A tyrosine just short of the C-terminus marks this site on the target, an ArpU family phage transcriptional regulator from Clostridium. The binder is a three-helix minibinder of 69 residues.

Target sequence: MGISREEYKILKSKAERELKNYPYYLISLETPGLGSATRWDLVYEKSNCPSSKVESEAIDNDYRRRVIHAIEYVIDRLDNSSKKIIETSYFREDITREEVQEELKIDRNRYYRLKKNSLEKFILALAYI

Starting binder: MSPEERNDLDIFLFLAEGYARRMQERGGATPEEFAALSLIIRLAAEIGGEEVREEVRRLRRILARYASQ

A model of the two together, with the target as the first chain:
């Protein structure tokens, strides 16, 4: 018993999408003047009063913070090779797999094993967030 | 336990606690959430063995509470 093959594929696609979005989520939350004031107001309004626009923005920001937290929690606990693989696969796609393999001194099988093992953690962290 | 295994264990226990807390707060679990927590607990038990026996036991009780969901 476990997660079905079809559900796992869906959750994997979600996790990869959120990993690619992670840098953009960080940028969207770097507007502290608007974000800080809005967060205080939105937290109160979300619980009691809301136009659907204000409530929608609060829900989106809350979701993005939860995704960032989950990604950072996993990233901070990965070994250095796995961290590098995830960063170069999703956050800054500026270096090829072969170049990463040469830098880390790992073969192709180990590269994909590390990536798969790391991605499993993100899949589980992000699945039903 | 290796440093890598320690890191993996920490991650899986953190994730398991998050799932368990959400189930308790909602008073229920979808079959998918149940399956995910069950898998995470098993992974944590395999890595941590005796060291995490009580935590695994606690998480399994929470899982069992929502098994008929």
């Amino acid at each position: 018993m476990g997660i079905s093959r079809e559900e796992y594929k869906i959750l994997k696609s979600k996790a990869e999408r959120e990993l690619k979005n992670y840098p953009y989520y960080l940028i969207s939350l770097e507007t502290p003047g608007l974000g800080s004031a809005t967060r205080w107001d939105l937290v109160y309004e979300k619980s009691n009063c809301p136009s659907s626009k204000v409530e929608s923005e609060a829900i989106d920001n809350d979701y993005r913070r939860r995704v960032i937290h989950a990604i950072e929690y996993v990233i901070d606990r990965l070994d250095n090779s796995s961290k590098k693989i995830i960063e170069t696969s999703y956050f800054r796609e500026d270096i090829t797999r072969e170049e990463v393999q040469e830098e880390l001194k790992i073969d192709r099988n180990r590269y994909y094993r590390l990536k798969k093992n790391s991605l499993e953690k993100f899949i589980l962290a992000l699945a039903y967030i | 336990m290796s440093p890598e295994e320690r890191n993996d264990l920490d991650i899986f226990l953190f994730l398991a606690e998050g799932y368990a807390r959400r189930m308790q707060e909602r008073g229920g679990a979808t079959p998918e959430e149940f399956a995910a927590l069950s898998l995470i607990i098993r992974l944590a038990a395999e890595i941590g063995g005796e060291e995490v026996r009580e935590e695994v036991r606690r998480l399994r009780r929470i899982l069992a509470r929502y098994a008929s969901q």

Every structure here, and every verdict on whether binding rises, falls or holds, is computed rather than measured. Each step makes substitutions in the template, meaning the best binder so far.

The first step is F14N in binder helix 1, where the phenylalanine rests against target Y73. The predicted effect on binding, judged against the starting template, is a large reduction. No reliable pose emerges, probably because a small polar amide cannot replace the contact between two rings.

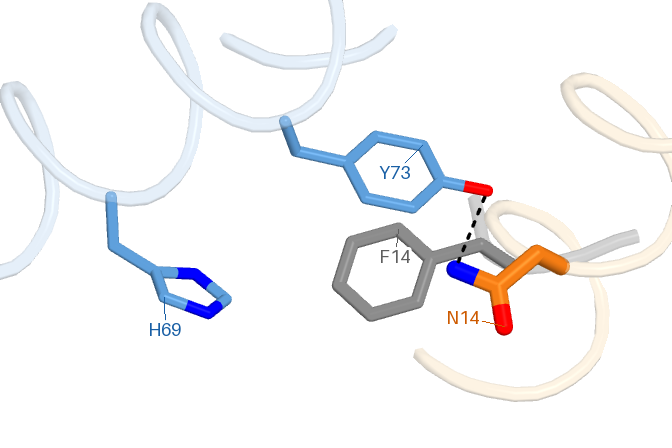
F14N beside target H69 and Y73, with the old side chain gray, the new one orange and target residues blue. Here and below, any dashes link polar atoms that lie close in one sampled model; only those that persist from model to model count as bonds in the text.

Y19A removes a helix 1 ring that lies against target Y128 and hydrogen-bonds to the backbone of target L124. Bottom line: poorer predicted binding. The binder can no longer be placed with confidence, plausibly because alanine supplies neither the ring nor the hydroxyl.

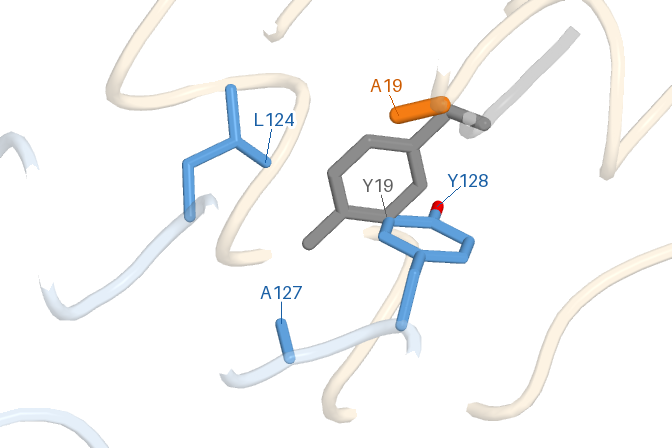
Y19A with target L124, A127 and Y128.

D8L/E32P replaces a helix 1 aspartate salt-bridged to target K121 and a helix 2 glutamate touching target Y128. The pair is predicted to underperform the template badly, and its pose is uncertain. Losing the charge pair or placing proline in a helix could each be responsible.

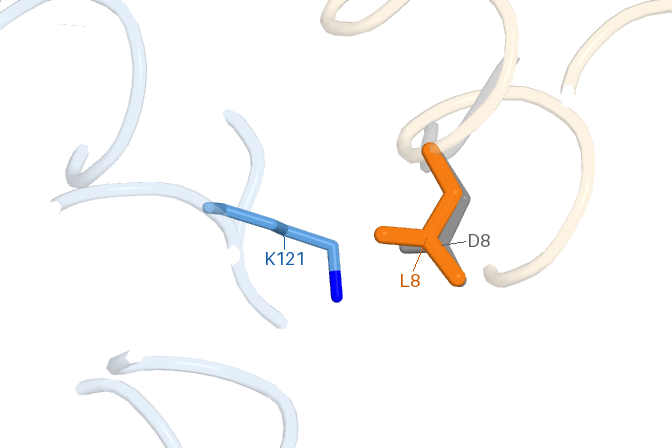
D8L near target K121, with the variant laid onto the earlier design's pose.

L15Y changes a helix 1 leucine that contacts target L124 and A125. The computed effect on binding is a large improvement, and this becomes the template. The pose shifts, with binder Y15 meeting target Y73, A125 and Y128. Binder Y19 gains target A127, and both it and binder R22 hydrogen-bond to the backbone of target Y128. Meanwhile, binder E32 and E33 leave target Y128, and binder A35 leaves target G2. The larger ring seems to pay off by bridging two target tyrosines.

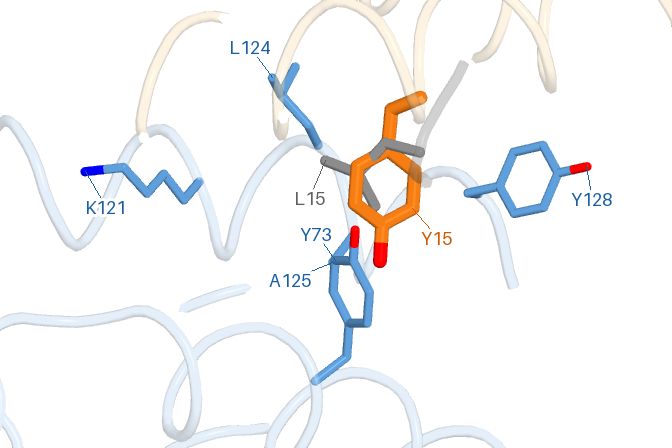
L15Y among target Y73, K121, L124, A125 and Y128.

E32Q neutralizes a glutamate that now sits against target L11 and A127 and forms a salt bridge with target K14. Bottom line: much poorer predicted binding, with no dependable pose. Glutamine is nearly the same size, which points to the charge as what matters.

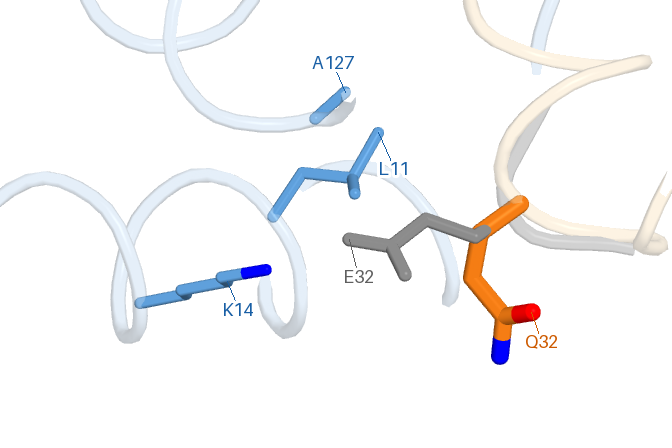
E32Q with target L11, K14 and A127.

G18K/R22A alters two helix 1 residues near target Y128: the glycine only grazes it, while the arginine leans on it and bonds to its backbone. This variant is expected to fall far short of the template. Its placement is unresolved, and either the lost arginine contacts or crowding by lysine could be the cause.

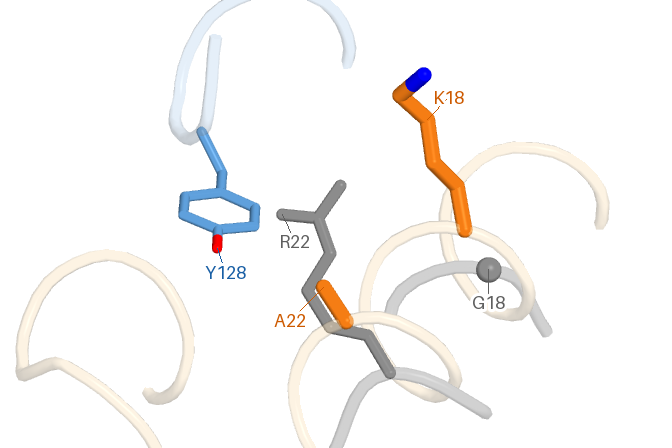
G18K/R22A beside target Y128.

I11T swaps out a helix 1 isoleucine nestled against target R77 and K121. The modelled effect on binding is a large reduction, and no convincing pose remains. Both target residues have long hydrocarbon stems beneath their charges, which likely suit isoleucine better than the smaller, more polar threonine.

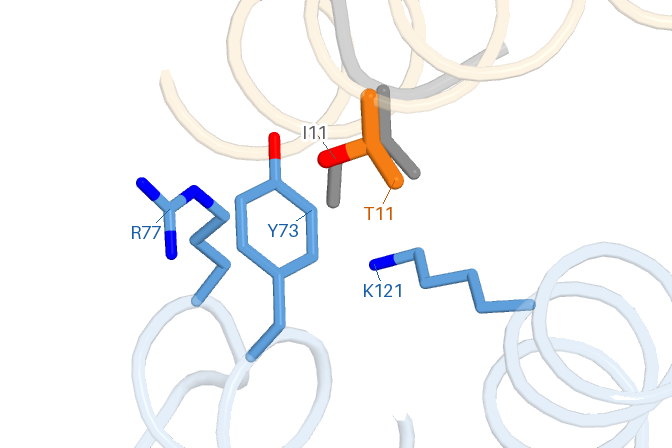
I11T with target Y73, R77 and K121.

F12Y/F34L changes one phenylalanine that touches target K121 and L124 and another, in helix 2, with no consistent target contact. Bottom line: improved predicted binding, so both substitutions join the template. Binder Y12 keeps the same partners and L34 still has none, so the contacts do not explain the gain, and neither substitution can claim it alone.

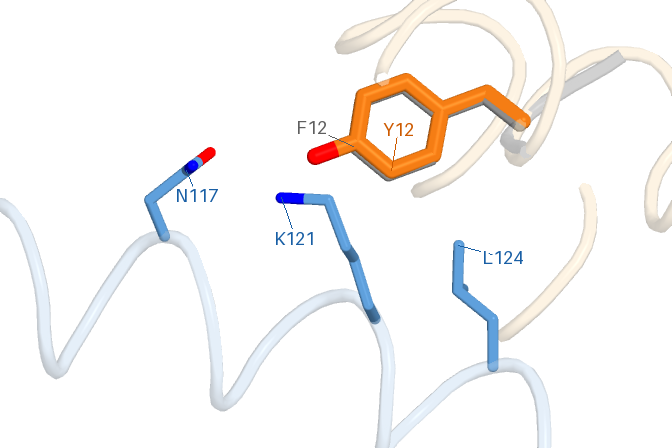
F12Y with target N117, K121 and L124.

L39Q replaces a helix 2 leucine lodged among target I3, Y8 and L124. It is predicted to underperform the template by a wide margin. The glutamine hydrogen-bonds to target E120 instead, binder A35 and S38 lose target E7 and I3 respectively, and binder E32 comes near the like charge of target E7. A hydrogen bond appears to be poor compensation for hydrophobic packing here.

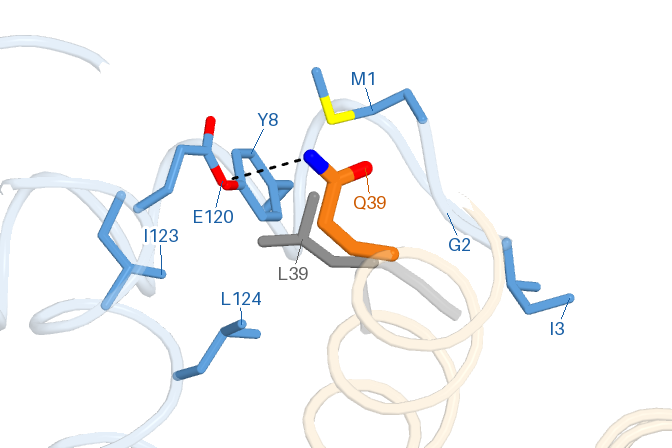
L39Q with target residues including I3, Y8, E120 and L124.

N7W changes a helix 1 asparagine that hydrogen-bonds to the backbone of target R77. The predicted effect on binding is a large reduction. Yet tryptophan also bonds to that backbone and adds packing against the same residue, so the contacts leave this result unexplained.

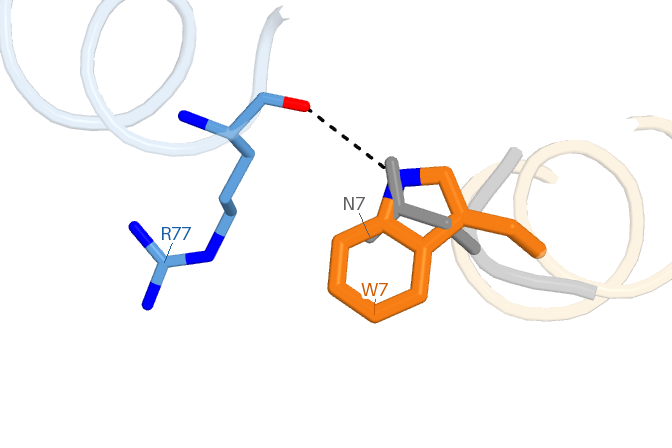
N7W beside target R77.

I40A trims a helix 2 side chain in contact with target L124. Bottom line: improved binding in the model, and I40A is carried forward. Alanine still reaches target L124, while binder S38 gains hydrogen bonds to the backbone of target M1 and I3. Less bulk may let helix 2 settle against the target's N-terminus.

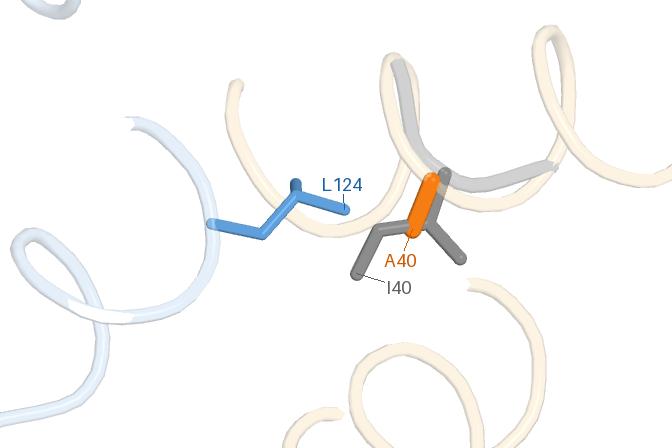
I40A beside target L124.

Y15I replaces the ring that now spans target Y73, L124, A125 and Y128. Its computed standing is far below the template. Isoleucine holds only target L124 and A125, and the pose shifts. Binder N7, I11 and F14 pick up packing with target R77, V74 and H69 respectively, while binder Y19, R22 and E32 lose theirs with target A127, Y128 and L11. Like the original leucine, isoleucine seems too short to bridge the tyrosines.

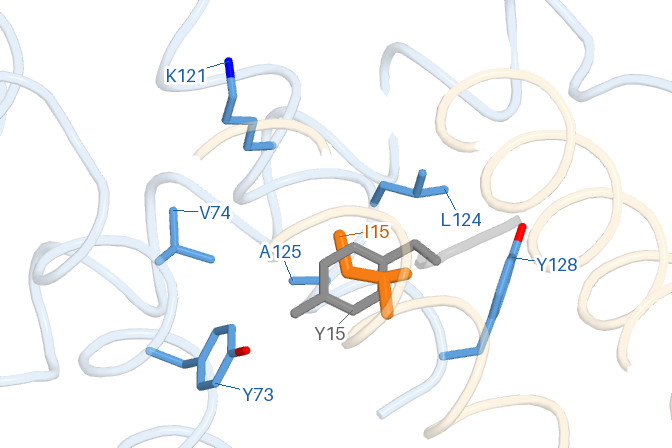
Y15I with target residues including Y73, L124, A125 and Y128.

L39E/I47E puts two acids into helix 2, where the leucine contacts target I3, Y8, I123 and L124 and the isoleucine has no lasting target partner. Bottom line: poorer predicted binding. Binder E39 retains only target L124 and sits near the negative target E120, while binder E47 stays unengaged. Binder Y12, E32 and S38 also lose contacts with target L124, A127 and M1 respectively. Trouble with polarity at position 39 would agree with L39Q, though I47E may contribute.

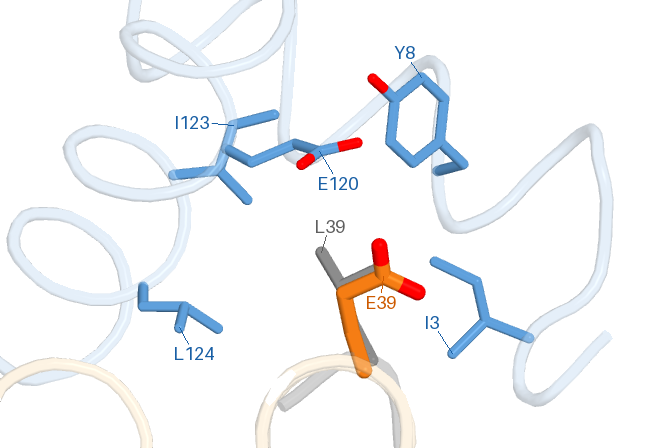
L39E among target I3, Y8, E120, I123 and L124.

A40L enlarges the alanine facing target L124. The expected effect on binding is a large reduction, with no trustworthy pose. Alanine has now outranked both isoleucine and leucine, suggesting that space is tight here.

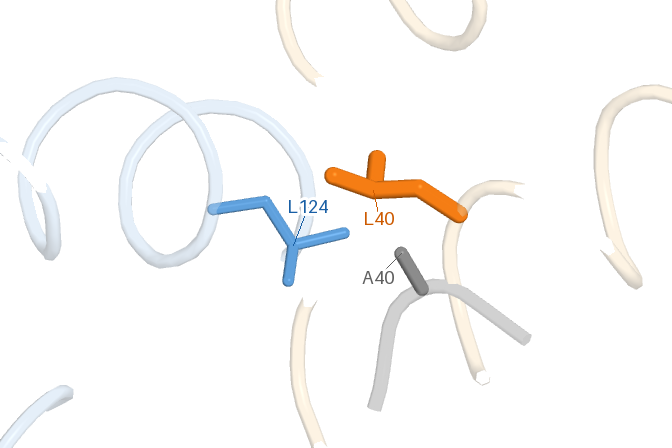
A40L beside target L124.

Y19W replaces a tyrosine that lies against target A127 and Y128 and bonds to the backbone of target L124 and Y128. It is predicted to roughly match the template, which is kept. Tryptophan gives up those bonds but covers target L124, A127 and Y128, while binder E32 loses target A127. The broader ring may offset the losses.

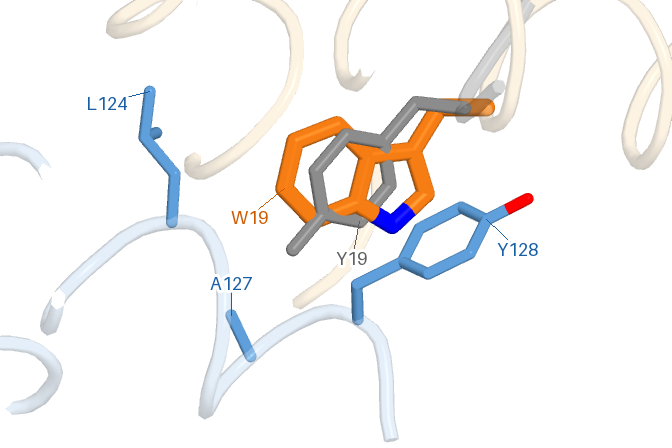
Y19W with target L124, A127 and Y128.

Y12F/S38A removes hydroxyls from the ring touching target K121 and L124 and from the serine bonded to the backbone of target M1 and I3. Bottom line: predicted binding is essentially unaffected, and the template stays. Binder F12 keeps the same partners, and A38 rests against target G2 and I3. Neither hydroxyl looks essential, although opposing effects could cancel.

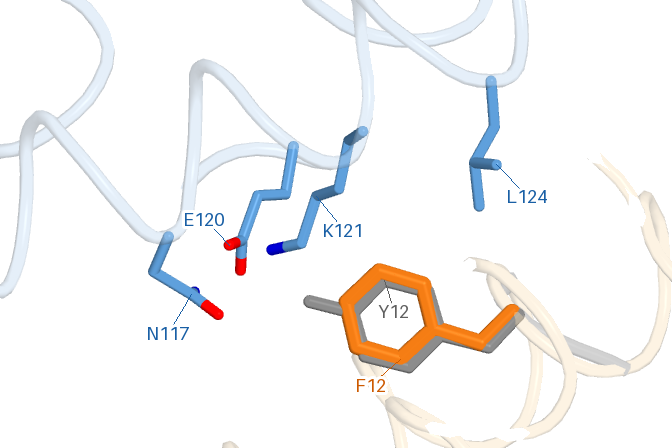
Y12F with target N117, E120, K121 and L124.

L63I changes a helix 3 leucine touching target M1. The computed effect on binding is about neutral, so it is not adopted. Isoleucine makes no persistent target contact, and binder S38 trades its hydrogen bonds for packing against target G2. These contacts at the target's tip appear to count for little.

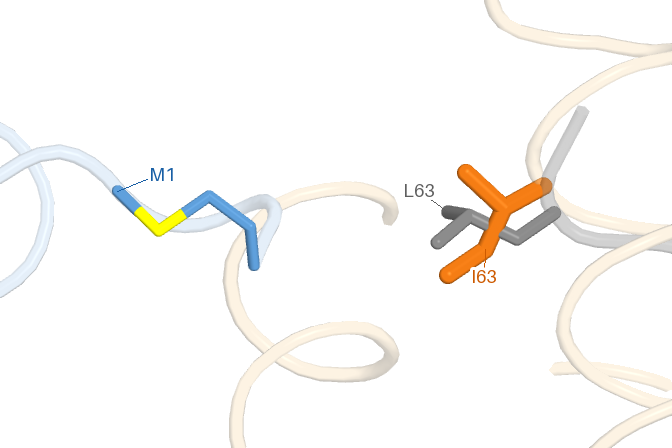
L63I near target M1.

The best design overall carries F12Y/L15Y/F34L/I40A. It has a confidently modelled interface and is predicted to bind far better than the starting binder.

Final binder: MSPEERNDLDIYLFYAEGYARRMQERGGATPEELAALSLAIRLAAEIGGEEVREEVRRLRRILARYASQ

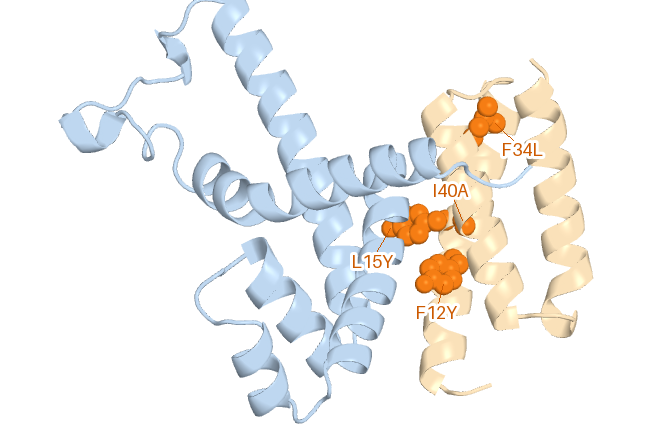
The final complex, with the target pale blue, the binder pale orange and side chains that differ from the start as orange spheres.

For this target, the predictions favor a binder with an aromatic face on helix 1: tyrosine at 15 to span target Y73 and Y128, phenylalanine at 14 against target Y73, tyrosine or tryptophan at 19, and tyrosine or phenylalanine at 12. Isoleucine at 11 suits target R77 and K121. On helix 2, they favor an acid at 32 for target K14, leucine at 39 for the hydrophobic patch around target I3 and L124, and a small residue at 40.

Binder D8 and R22 are worth keeping, though each was changed only in a pair, while positions 38 and 63 look more tolerant. The things to avoid, by these predictions, are shrinking the rings at 14, 15 or 19, neutralizing 32, polar side chains at 11 or 39, bulk at 40, and tryptophan at 7.